The target is a DUF4406 domain-containing protein from Bacillota.

Target sequence: MRIYISGAITGTNDYMQRFLKAEETLKNDYSVVNPAVVCSMLPINFTHSEYMDVCLVLLEKCDSIYMLKGWETSKGANIELTYAKNRKMNILYEENEDER

Starting nanobody, numbered sequentially along the chain: QVQLAESGGGLVQAGGSLRLSCAASGRTERIGFIGWFRQAPGKERDFVAGIIWSSGNTYYADSVKGRFTITRDNYKNTLYLQMDSLKPEDTAVYYCKGYYRESSSIFPEAVWGQGTLVTVSS

Co-folded model of the target and the binder:
């Protein structure tokens, strides 16, 4: 089972921490695709659209998506979730400790 | 393939400092993101600090911001973690983890070091 991590990156200072924490949580049950790590290794002169193109190719090769808390405010995460719904992928959401 | 070796762990008093090293060898030109994780007894492995090798951009967990500093030495292919104002809750095995590019793949590979123990006594 291959899972893609989706969440807000733009405008956040802690996104790498959140993505890496999610990867460590998921690695025991899934082969994890972490786009924050992948994108960090791409040329710095890529446009936002080119980064999104790479991310959608990564997502296409997954059977599951994991939505980080705060995804609702991210355009990229919403595009990815819409793609996942259209493909009838398994959709998981990060749980808030304050919400059961 | 990339190999990582940690060193610099030990016993230190609360309020003290320690510097960890992570020496990278093998195809080190393929290293992208690399950093430190730690695992306290009975806990999950948590992110501590990381750096994008090429740009030098750094990332820190909230629990270590202002106390820990990550740096790199490109000549020695070595990553450093300077840990200041150490607290007993910093006690853990510290692991170096690197992500590196595979030839002809968009999926990076990950490699862990063996770990180095840091014990902070009160």
């Amino acid at each position: 089972m291959r899972i893609y991590i989706s969440g807000a990156i733009t405008g956040t200072n802690d996104y790498m921490q959140r993505f890496l924490k999610a990867e460590e949580t998921l690695k025991n049950d899934y082969s994890v695709v972490n786009p924050a790590v992948v994108c960090s290794m791409l040329p710095i002169n890529f446009t936002h659209s080119e980064y999104m193109d790479v991310c959608l190719v990564l997502l296409e090769k997954c059977d599951s998506i994991y939505m980080l808390k705060g995804w609702e405010t991210s355009k990229g995460a919403n595009i990815e979730l819409t793609y996942a719904k259209n493909r009838k992928m398994n959709i998981l959401y990060e749980e808030n400790e304050d919400e059961r | 393939q990339v190999q990582l070796a940690e060193s610099g762990g030990g016993l230190v008093q609360a309020g003290g400092s320690l510097r960890l090293s992570c020496a990278a060898s093998g195809r080190t030109e393929r290293i992208g993101f690399i950093g430190w994780f730690r695992q306290a007894p009975g806990k999950e492995r948590d992110f501590v600090a990381g750096i994008i090798w090429s740009s030098g951009n750094t990332y820190y967990a909230d629990s270590v911001k202002g106390r820990f500093t990550i740096t790199r030495d490109n000549y020695k292919n070595t990553l450093y973690l300077q840990m200041d104002s150490l607290k007993p809750e910093d006690t853990a095995v510290y692991y170096c983890k690197g992500y590196y590019r595979e030839s002809s793949s968009i999926f990076p590979e990950a490699v862990w070091g063996q770990g180095t123990l840091v014990t902070v006594s009160s």

The structures and binding effects described here are all computer predictions, with no measurements behind them.

## Candidate 1: positions 30 and 107

The nanobody changes from R to S at position 30 in CDR1 and from F to Y at position 107 in CDR3. R30 has no stable contact, while F107 rests against the target's V33, L58 and K61.

Predicted affinity is much lower than for the starting design, and the nanobody cannot be placed reliably. Tyrosine's hydroxyl may sit badly in this largely greasy patch, though either change could be responsible.

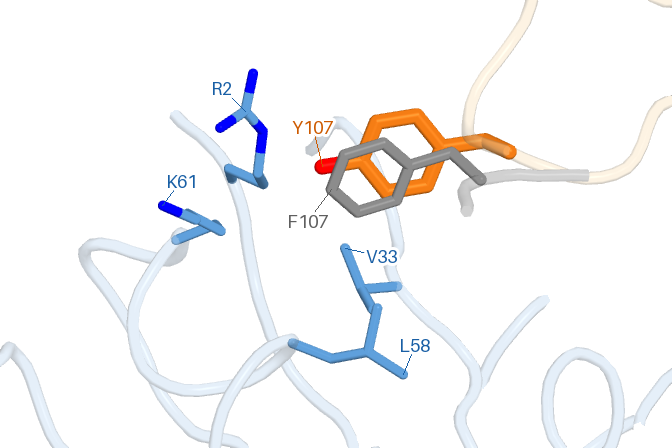
F to Y at position 107 near the target's R2, V33, L58 and K61, with the old side chain gray, the new one orange and target residues blue. Throughout, dashed lines are the polar contacts of just the one model drawn; the text counts only contacts that most of the models share.

## Candidate 2: positions 33 and 107

F to Y at position 107 is now paired with F to M at position 33, where the CDR1 ring lies against the target's helical M16 and L20.

The pair is predicted to impair binding. M33 keeps those partners, but Y107 trades the target's L58 and K61 for V38 and hydrogen bonds to the backbone of V32 and N34. The binder's I106 also leaves L58, while its R101 bonds to the backbone of target M41. The hydroxyl may draw the loop toward polar partners at the cost of hydrophobic contact.

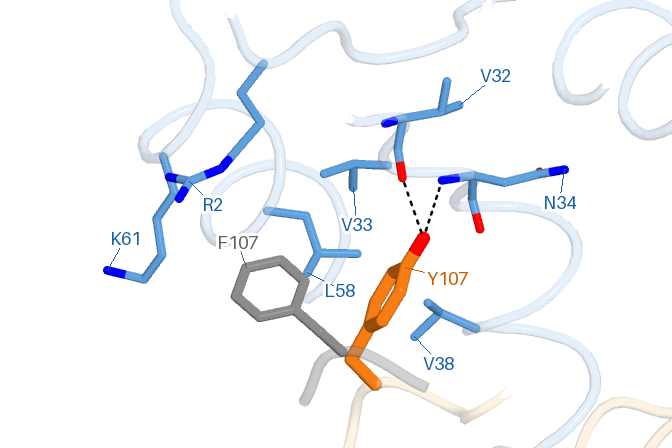
F to Y at position 107, with target residues including V32, V33, N34, V38 and L58.

## Candidate 3: positions 52 and 106

The changes are I to Y at position 52 in CDR2 and I to L at position 106 in CDR3. These isoleucines touch the target's S40 and L58, respectively.

Predicted affinity decreases. Y52 stays against S40, and the binder's F33 gains a backbone hydrogen bond there, but L106 only grazes the target's V38. The salt bridge from binder K97 to target E23 also disappears. A bulkier residue at 52 or a differently branched one at 106 may shift the whole fit.

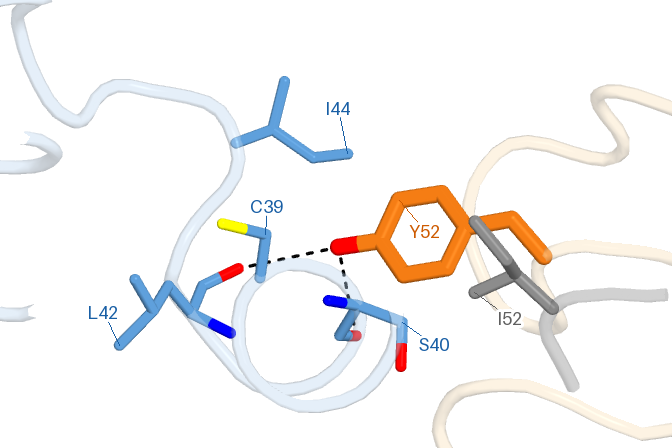
I to Y at position 52, with the target's C39, S40, L42 and I44.

## Candidate 4: positions 33 and 101

This candidate takes F to I at position 33, the partner of the target's M16 and L20, and R to I at position 101, a CDR3 residue without a lasting contact.

The combination is computed to be highly unfavorable, and no dependable complex emerges. Short, branched isoleucine may not span the surface that the ring covers, although losing the arginine could matter too.

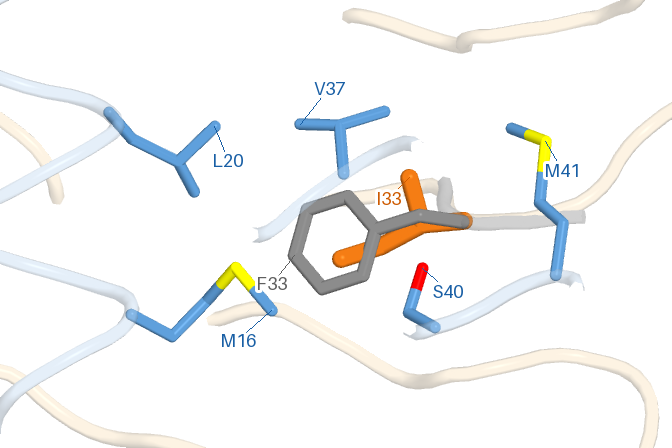
F to I at position 33, with the target's M16, L20, V37, S40 and M41.

## Candidate 5: positions 32 and 52

CDR1 changes from G to P at position 32, which brushes the target's M41. Alongside comes I to V at position 52, against the target's S40.

Predicted affinity falls sharply, and the binding mode becomes uncertain. Valine is a modest trim, whereas proline in place of glycine severely restricts the backbone. A distorted CDR1 is therefore plausible, but unproven.

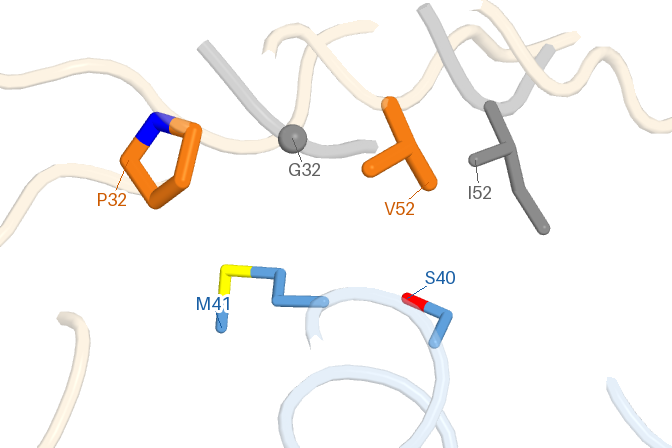
I to V at position 52 and G to P at position 32, with the target's S40 and M41.

## Candidate 6: positions 59 and 101

Y to N at position 59 replaces a CDR2 ring that lies against the target's Y15 and M16 and hydrogen bonds to Y15. With it comes R to S at position 101, which has no regular partner.

Together they are predicted to impair binding severely, leaving no trustworthy structure of the complex. Asparagine can hydrogen bond but lacks tyrosine's reach and broad face, which may explain part of the loss.

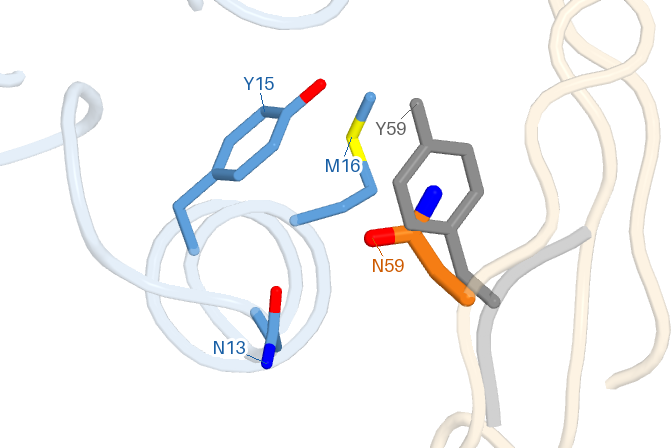
Y to N at position 59, with the target's N13, Y15 and M16.

## Candidate 7: positions 32 and 100

Here the changes are G to K at position 32 and Y to F at position 100 in CDR3. Both original residues make only glancing contact with the target's M41.

Predicted affinity is far lower, with no clear placement on the target. Such light contacts do not explain the drop. Both replacements of G32 accompany large losses, so the loop may need glycine's flexibility or small size.

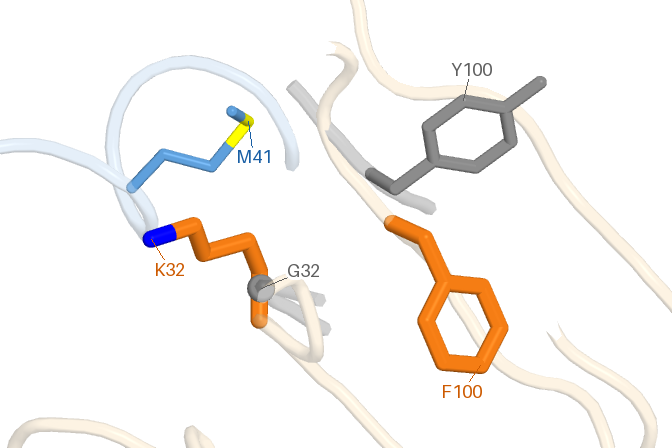
G to K at position 32 and Y to F at position 100, with the target's M41.

## Candidate 8: positions 59 and 100

The binder gives up a tyrosine in each of two loops: Y to V at position 59, against the target's Y15 and M16, and Y to I at position 100, at the edge of its M41.

This is computed to be strongly unfavorable, and the complex is poorly defined. Valine offers neither a ring nor a hydroxyl to Y15, suggesting that greasiness alone is not enough there. Y100 might also support the shape of CDR3.

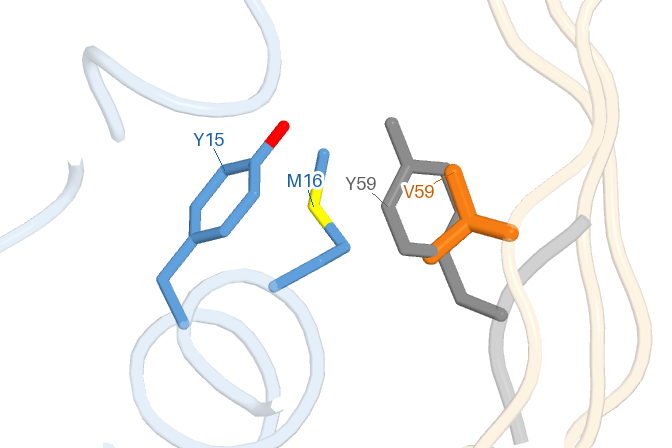
Y to V at position 59, with the target's Y15 and M16.

## Candidate 9: positions 97 and 108

CDR3 changes from K to H at position 97 and from P to G at position 108. K97 forms salt bridges with the target's E23 and E24, and P108 nestles against its V38 and M41.

Predicted affinity decreases steeply, and no convincing arrangement is found. Histidine is shorter and mostly uncharged, a poor match for the glutamates. Glycine removes a hydrophobic ring and loosens the loop. Either effect could contribute.

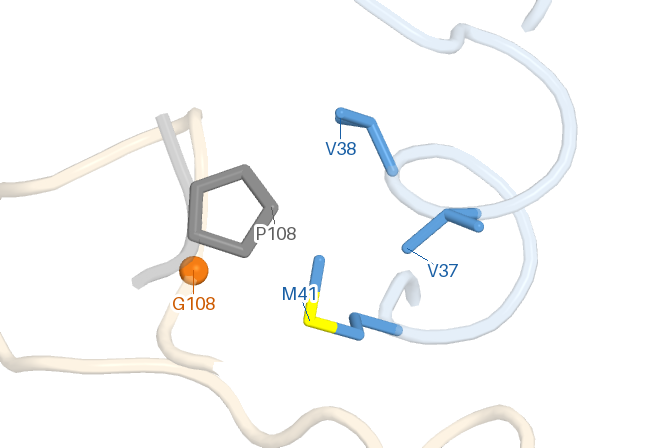
P to G at position 108, with the target's V37, V38 and M41.

## Candidate 10: positions 99 and 101

Y to F at position 99 alters a CDR3 residue that touches the target's L20, E23 and V37 and hydrogen bonds to E23. It comes with R to G at position 101, where there is no persistent contact.

Much weaker binding is predicted, and the nanobody's position is unresolved. Phenylalanine cannot make the hydrogen bond, but every candidate replacing R101 has also fared badly, so the hydroxyl's importance remains an inference.

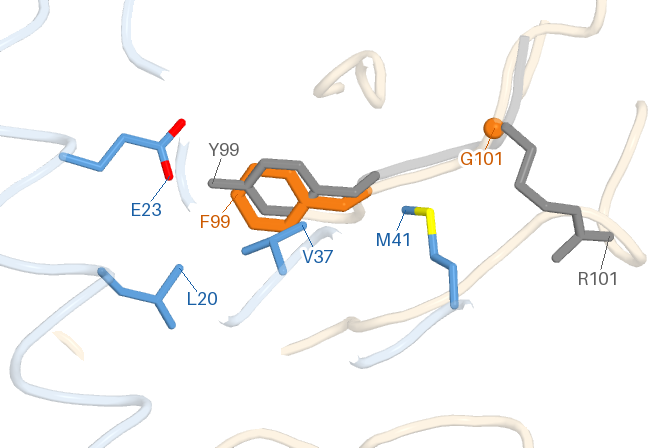
Y to F at position 99 and R to G at position 101, with the target's L20, E23, V37 and M41.

## Candidate 11: positions 97 and 107

K to Y at position 97 replaces the partner of the target's E23 and E24. F to D at position 107 replaces the ring against its V33, L58 and K61.

The pair is predicted to impair binding greatly, and yields no reliable complex. The likely problem is mismatched chemistry at both sites: the acidic patch loses its positive partner, and a mostly hydrophobic patch is offered a charge.

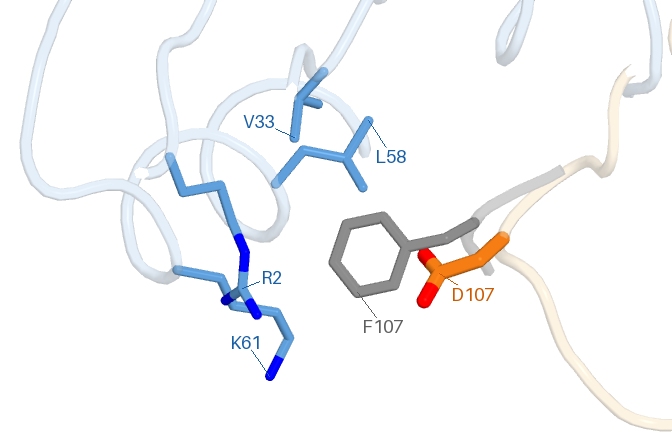
F to D at position 107, with the target's R2, V33, L58 and K61.

## Candidate 12: positions 52 and 55

Both changes fall in CDR2: I to A at position 52, which touches the target's S40, and S to T at position 55, which has no stable contact.

Predicted affinity is much higher, making this the best design so far, and both changes carry forward. A52 still meets S40, while T55 reaches I44 in a target loop. The binder's A61 and F107 also gain contact with the target's Q17 and R2, respectively. Alanine may let CDR2 settle closer while threonine's methyl supplies a greasy contact, though their contributions cannot be separated.

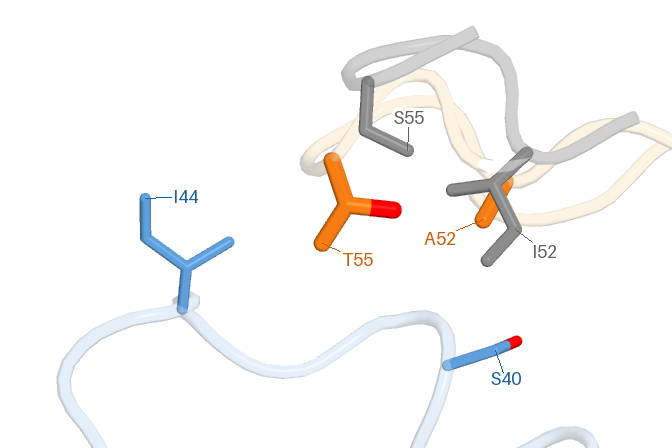
I to A at position 52 and S to T at position 55, with the target's S40 and I44.

## Candidate 13: positions 109 and 110

On this new background, CDR3 changes from E to S at position 109 and from A to S at position 110. Neither original residue touches the target consistently.

The pair is predicted to improve binding, and both serines join the best design so far. S109 remains free, S110 just grazes the target's K27, and the binder's R101 stops resting against target M41. These contacts explain little. Removing a negative charge may suit a surface carrying E23 and E24, or the serines may alter the loop's shape.

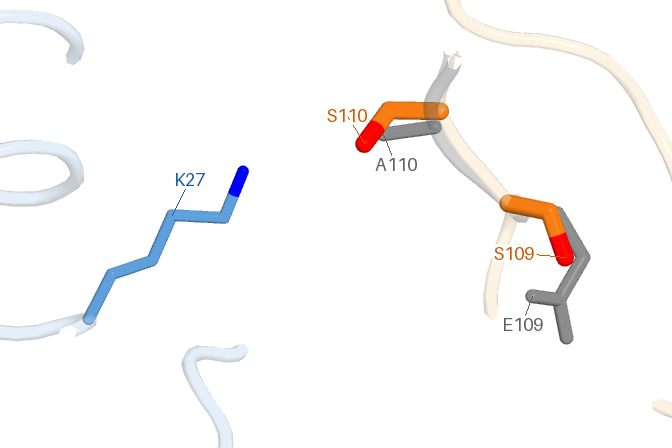
A to S at position 110 and E to S at position 109, with the target's K27.

## Candidate 14: positions 99 and 110

Y to N at position 99 removes the ring that meets the target's L20, E23 and V37. S to A at position 110 restores the starting residue at the fringe of target K27.

Predicted affinity is far lower than for the best design so far. N99 keeps only V37 and loses the hydrogen bond to E23. A110 makes no lasting contact, and the binder's I106 leaves target K61. Since candidate 12 tolerates A110, the missing tyrosine is the likelier cause.

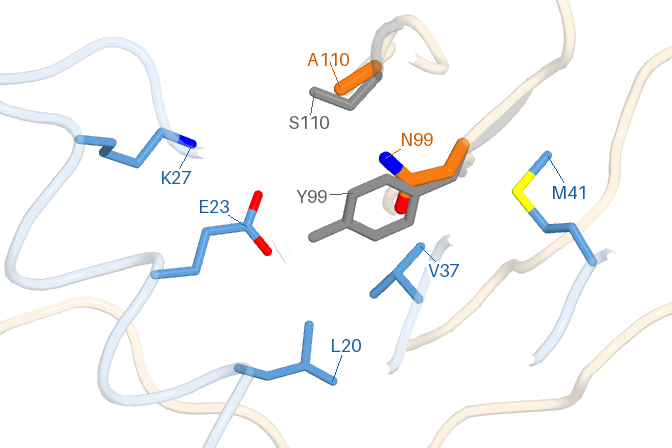
Y to N at position 99 and S to A at position 110, with the target's L20, E23, K27, V37 and M41.

## Candidate 15: positions 100 and 107

The changes are Y to R at position 100, which skims the target's M41, and F to K at position 107, which now sits against its R2, V33, L58 and K61.

They are computed to be very unfavorable. R100 finds no regular partner, and K107 only brushes the target's S31, V32 and V33. The binder's R101 loses the hydrogen bond it makes to the M41 backbone in the best design so far. Lysine probably suits neither the greasy patch nor the positive R2 and K61 around it.

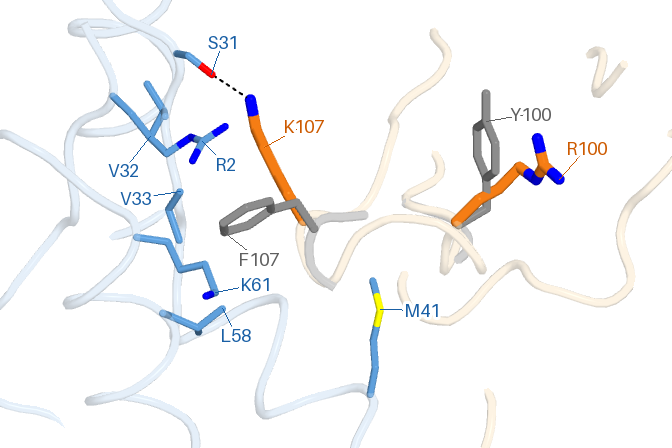
F to K at position 107 and Y to R at position 100, with target residues including R2, V33, M41, L58 and K61.

## Candidate 16: positions 55 and 107

This candidate combines T to I at position 55, beside the target's I44, with F to P at position 107, in the patch around its V33 and L58.

Predicted affinity drops a long way, and the nanobody has no well-defined placement. Proline lacks phenylalanine's reach and could kink CDR3 next to the binder's P108. That makes it hard to judge isoleucine at 55.

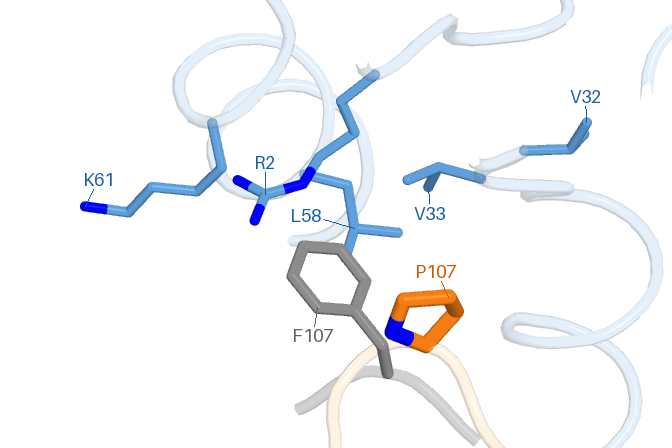
F to P at position 107, with the target's R2, V32, V33, L58 and K61.

## Candidate 17: positions 59 and 107

Y to A at position 59 shortens the residue lying against the target's Y15 and M16. It is paired with F to Y at position 107, against the target's R2, V33, L58 and K61.

A large decrease in affinity is predicted. A59 reaches only M16. Y107 touches the target's V33 and V38 and hydrogen bonds to the N34 backbone, while both it and the binder's I106 leave L58 and K61. Hydrophobic contact thins at separate sites, which probably outweighs the new bond.

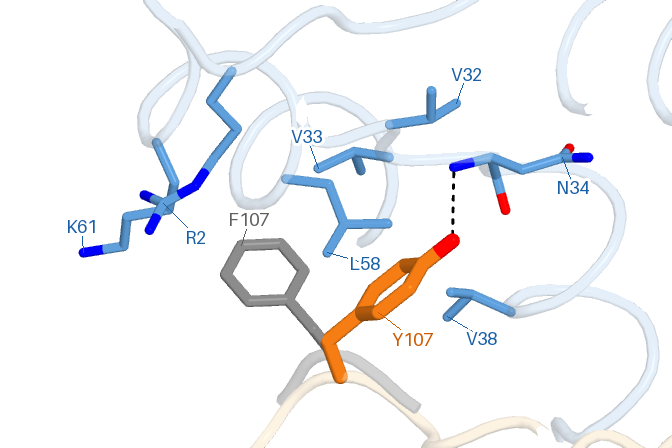
F to Y at position 107, with target residues including V33, N34, V38, L58 and K61.

## Candidate 18: positions 54 and 107

F to Y at position 107 now accompanies S to I at position 54, a CDR2 residue lightly touching the target's S40, M41 and L42.

Predicted affinity is lower. I54 merely skims M41, and Y107 again abandons the target's R2, L58 and K61 for V38 and the N34 backbone. Seeing this shift with different companion changes suggests that the hydroxyl drives it.

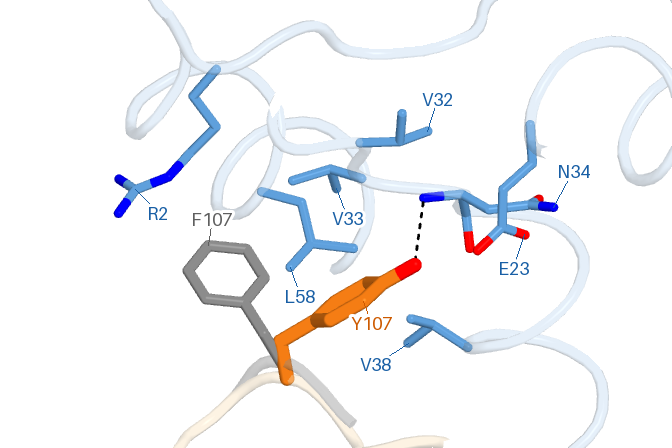
F to Y at position 107, with target residues including R2, V33, N34, V38 and L58.

## Candidate 19: positions 52 and 101

The changes are A to Q at position 52, against the target's S40, and R to V at position 101, which hydrogen bonds to the backbone of its M41.

The combination is predicted to impair binding substantially. Q52 adds a hydrogen bond to the S40 backbone, and the binder's V101 and Y99 both touch M41. However, the arginine's bond is gone, and the binder's F107 loses target R2. Glutamine may crowd a site better suited to alanine, or valine may be a poor substitute for arginine's long polar reach.

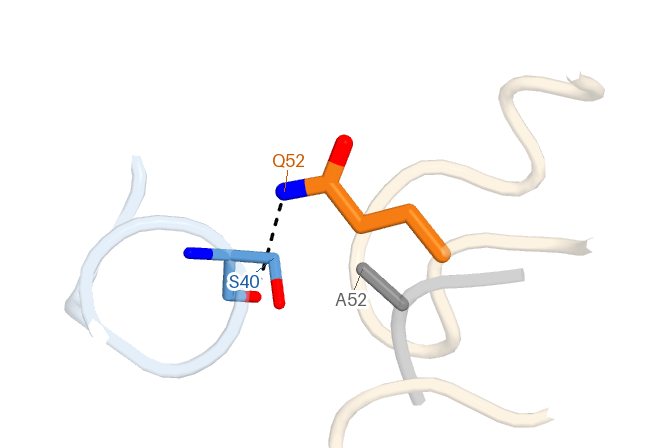
A to Q at position 52, with the target's S40.

## What this target wants

The best design overall is candidate 13, with much higher predicted affinity than the start and a confidently modelled interface. It carries I to A at position 52, S to T at position 55, E to S at position 109 and A to S at position 110.

Final sequence: QVQLAESGGGLVQAGGSLRLSCAASGRTERIGFIGWFRQAPGKERDFVAGIAWSTGNTYYADSVKGRFTITRDNYKNTLYLQMDSLKPEDTAVYYCKGYYRESSSIFPSSVWGQGTLVTVSS

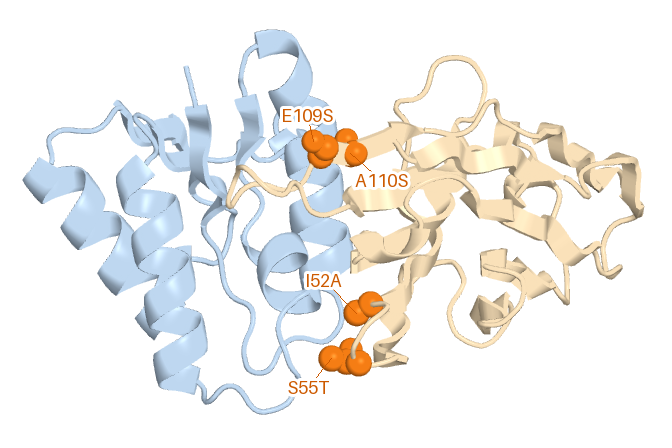
The final complex, with the target pale blue, the binder pale orange and side chains that differ from the start as orange spheres.

Because changes come in pairs, preferences at single positions are inferences. The predictions favor aromatic cover for the target's helix from Y15 to E24, supplied by the binder's F33, Y59 and Y99, with F37, F47 and W112 alongside. They also favor a positive K97 facing the target's E23 and E24, with Y99's hydroxyl bonding to E23.

In CDR3, the favored arrangement is hydrophobic: I106 and F107 against the target's L58 and K61, F107 also reaching V33, and P108 against V38 and M41. In CDR2, the predictions favor a small A52 at the target's S40 together with T55 at its I44. Uncharged serines at binder positions 109 and 110 are preferred as a pair.

The predictions argue against a hydroxyl, a charge or proline at binder position 107, bulky residues at 52, and smaller side chains at 59 or 99. They also favor keeping the binder's G32, Y100 and R101, since every candidate replacing one has much lower predicted affinity, even though these residues barely engage the target in the starting design.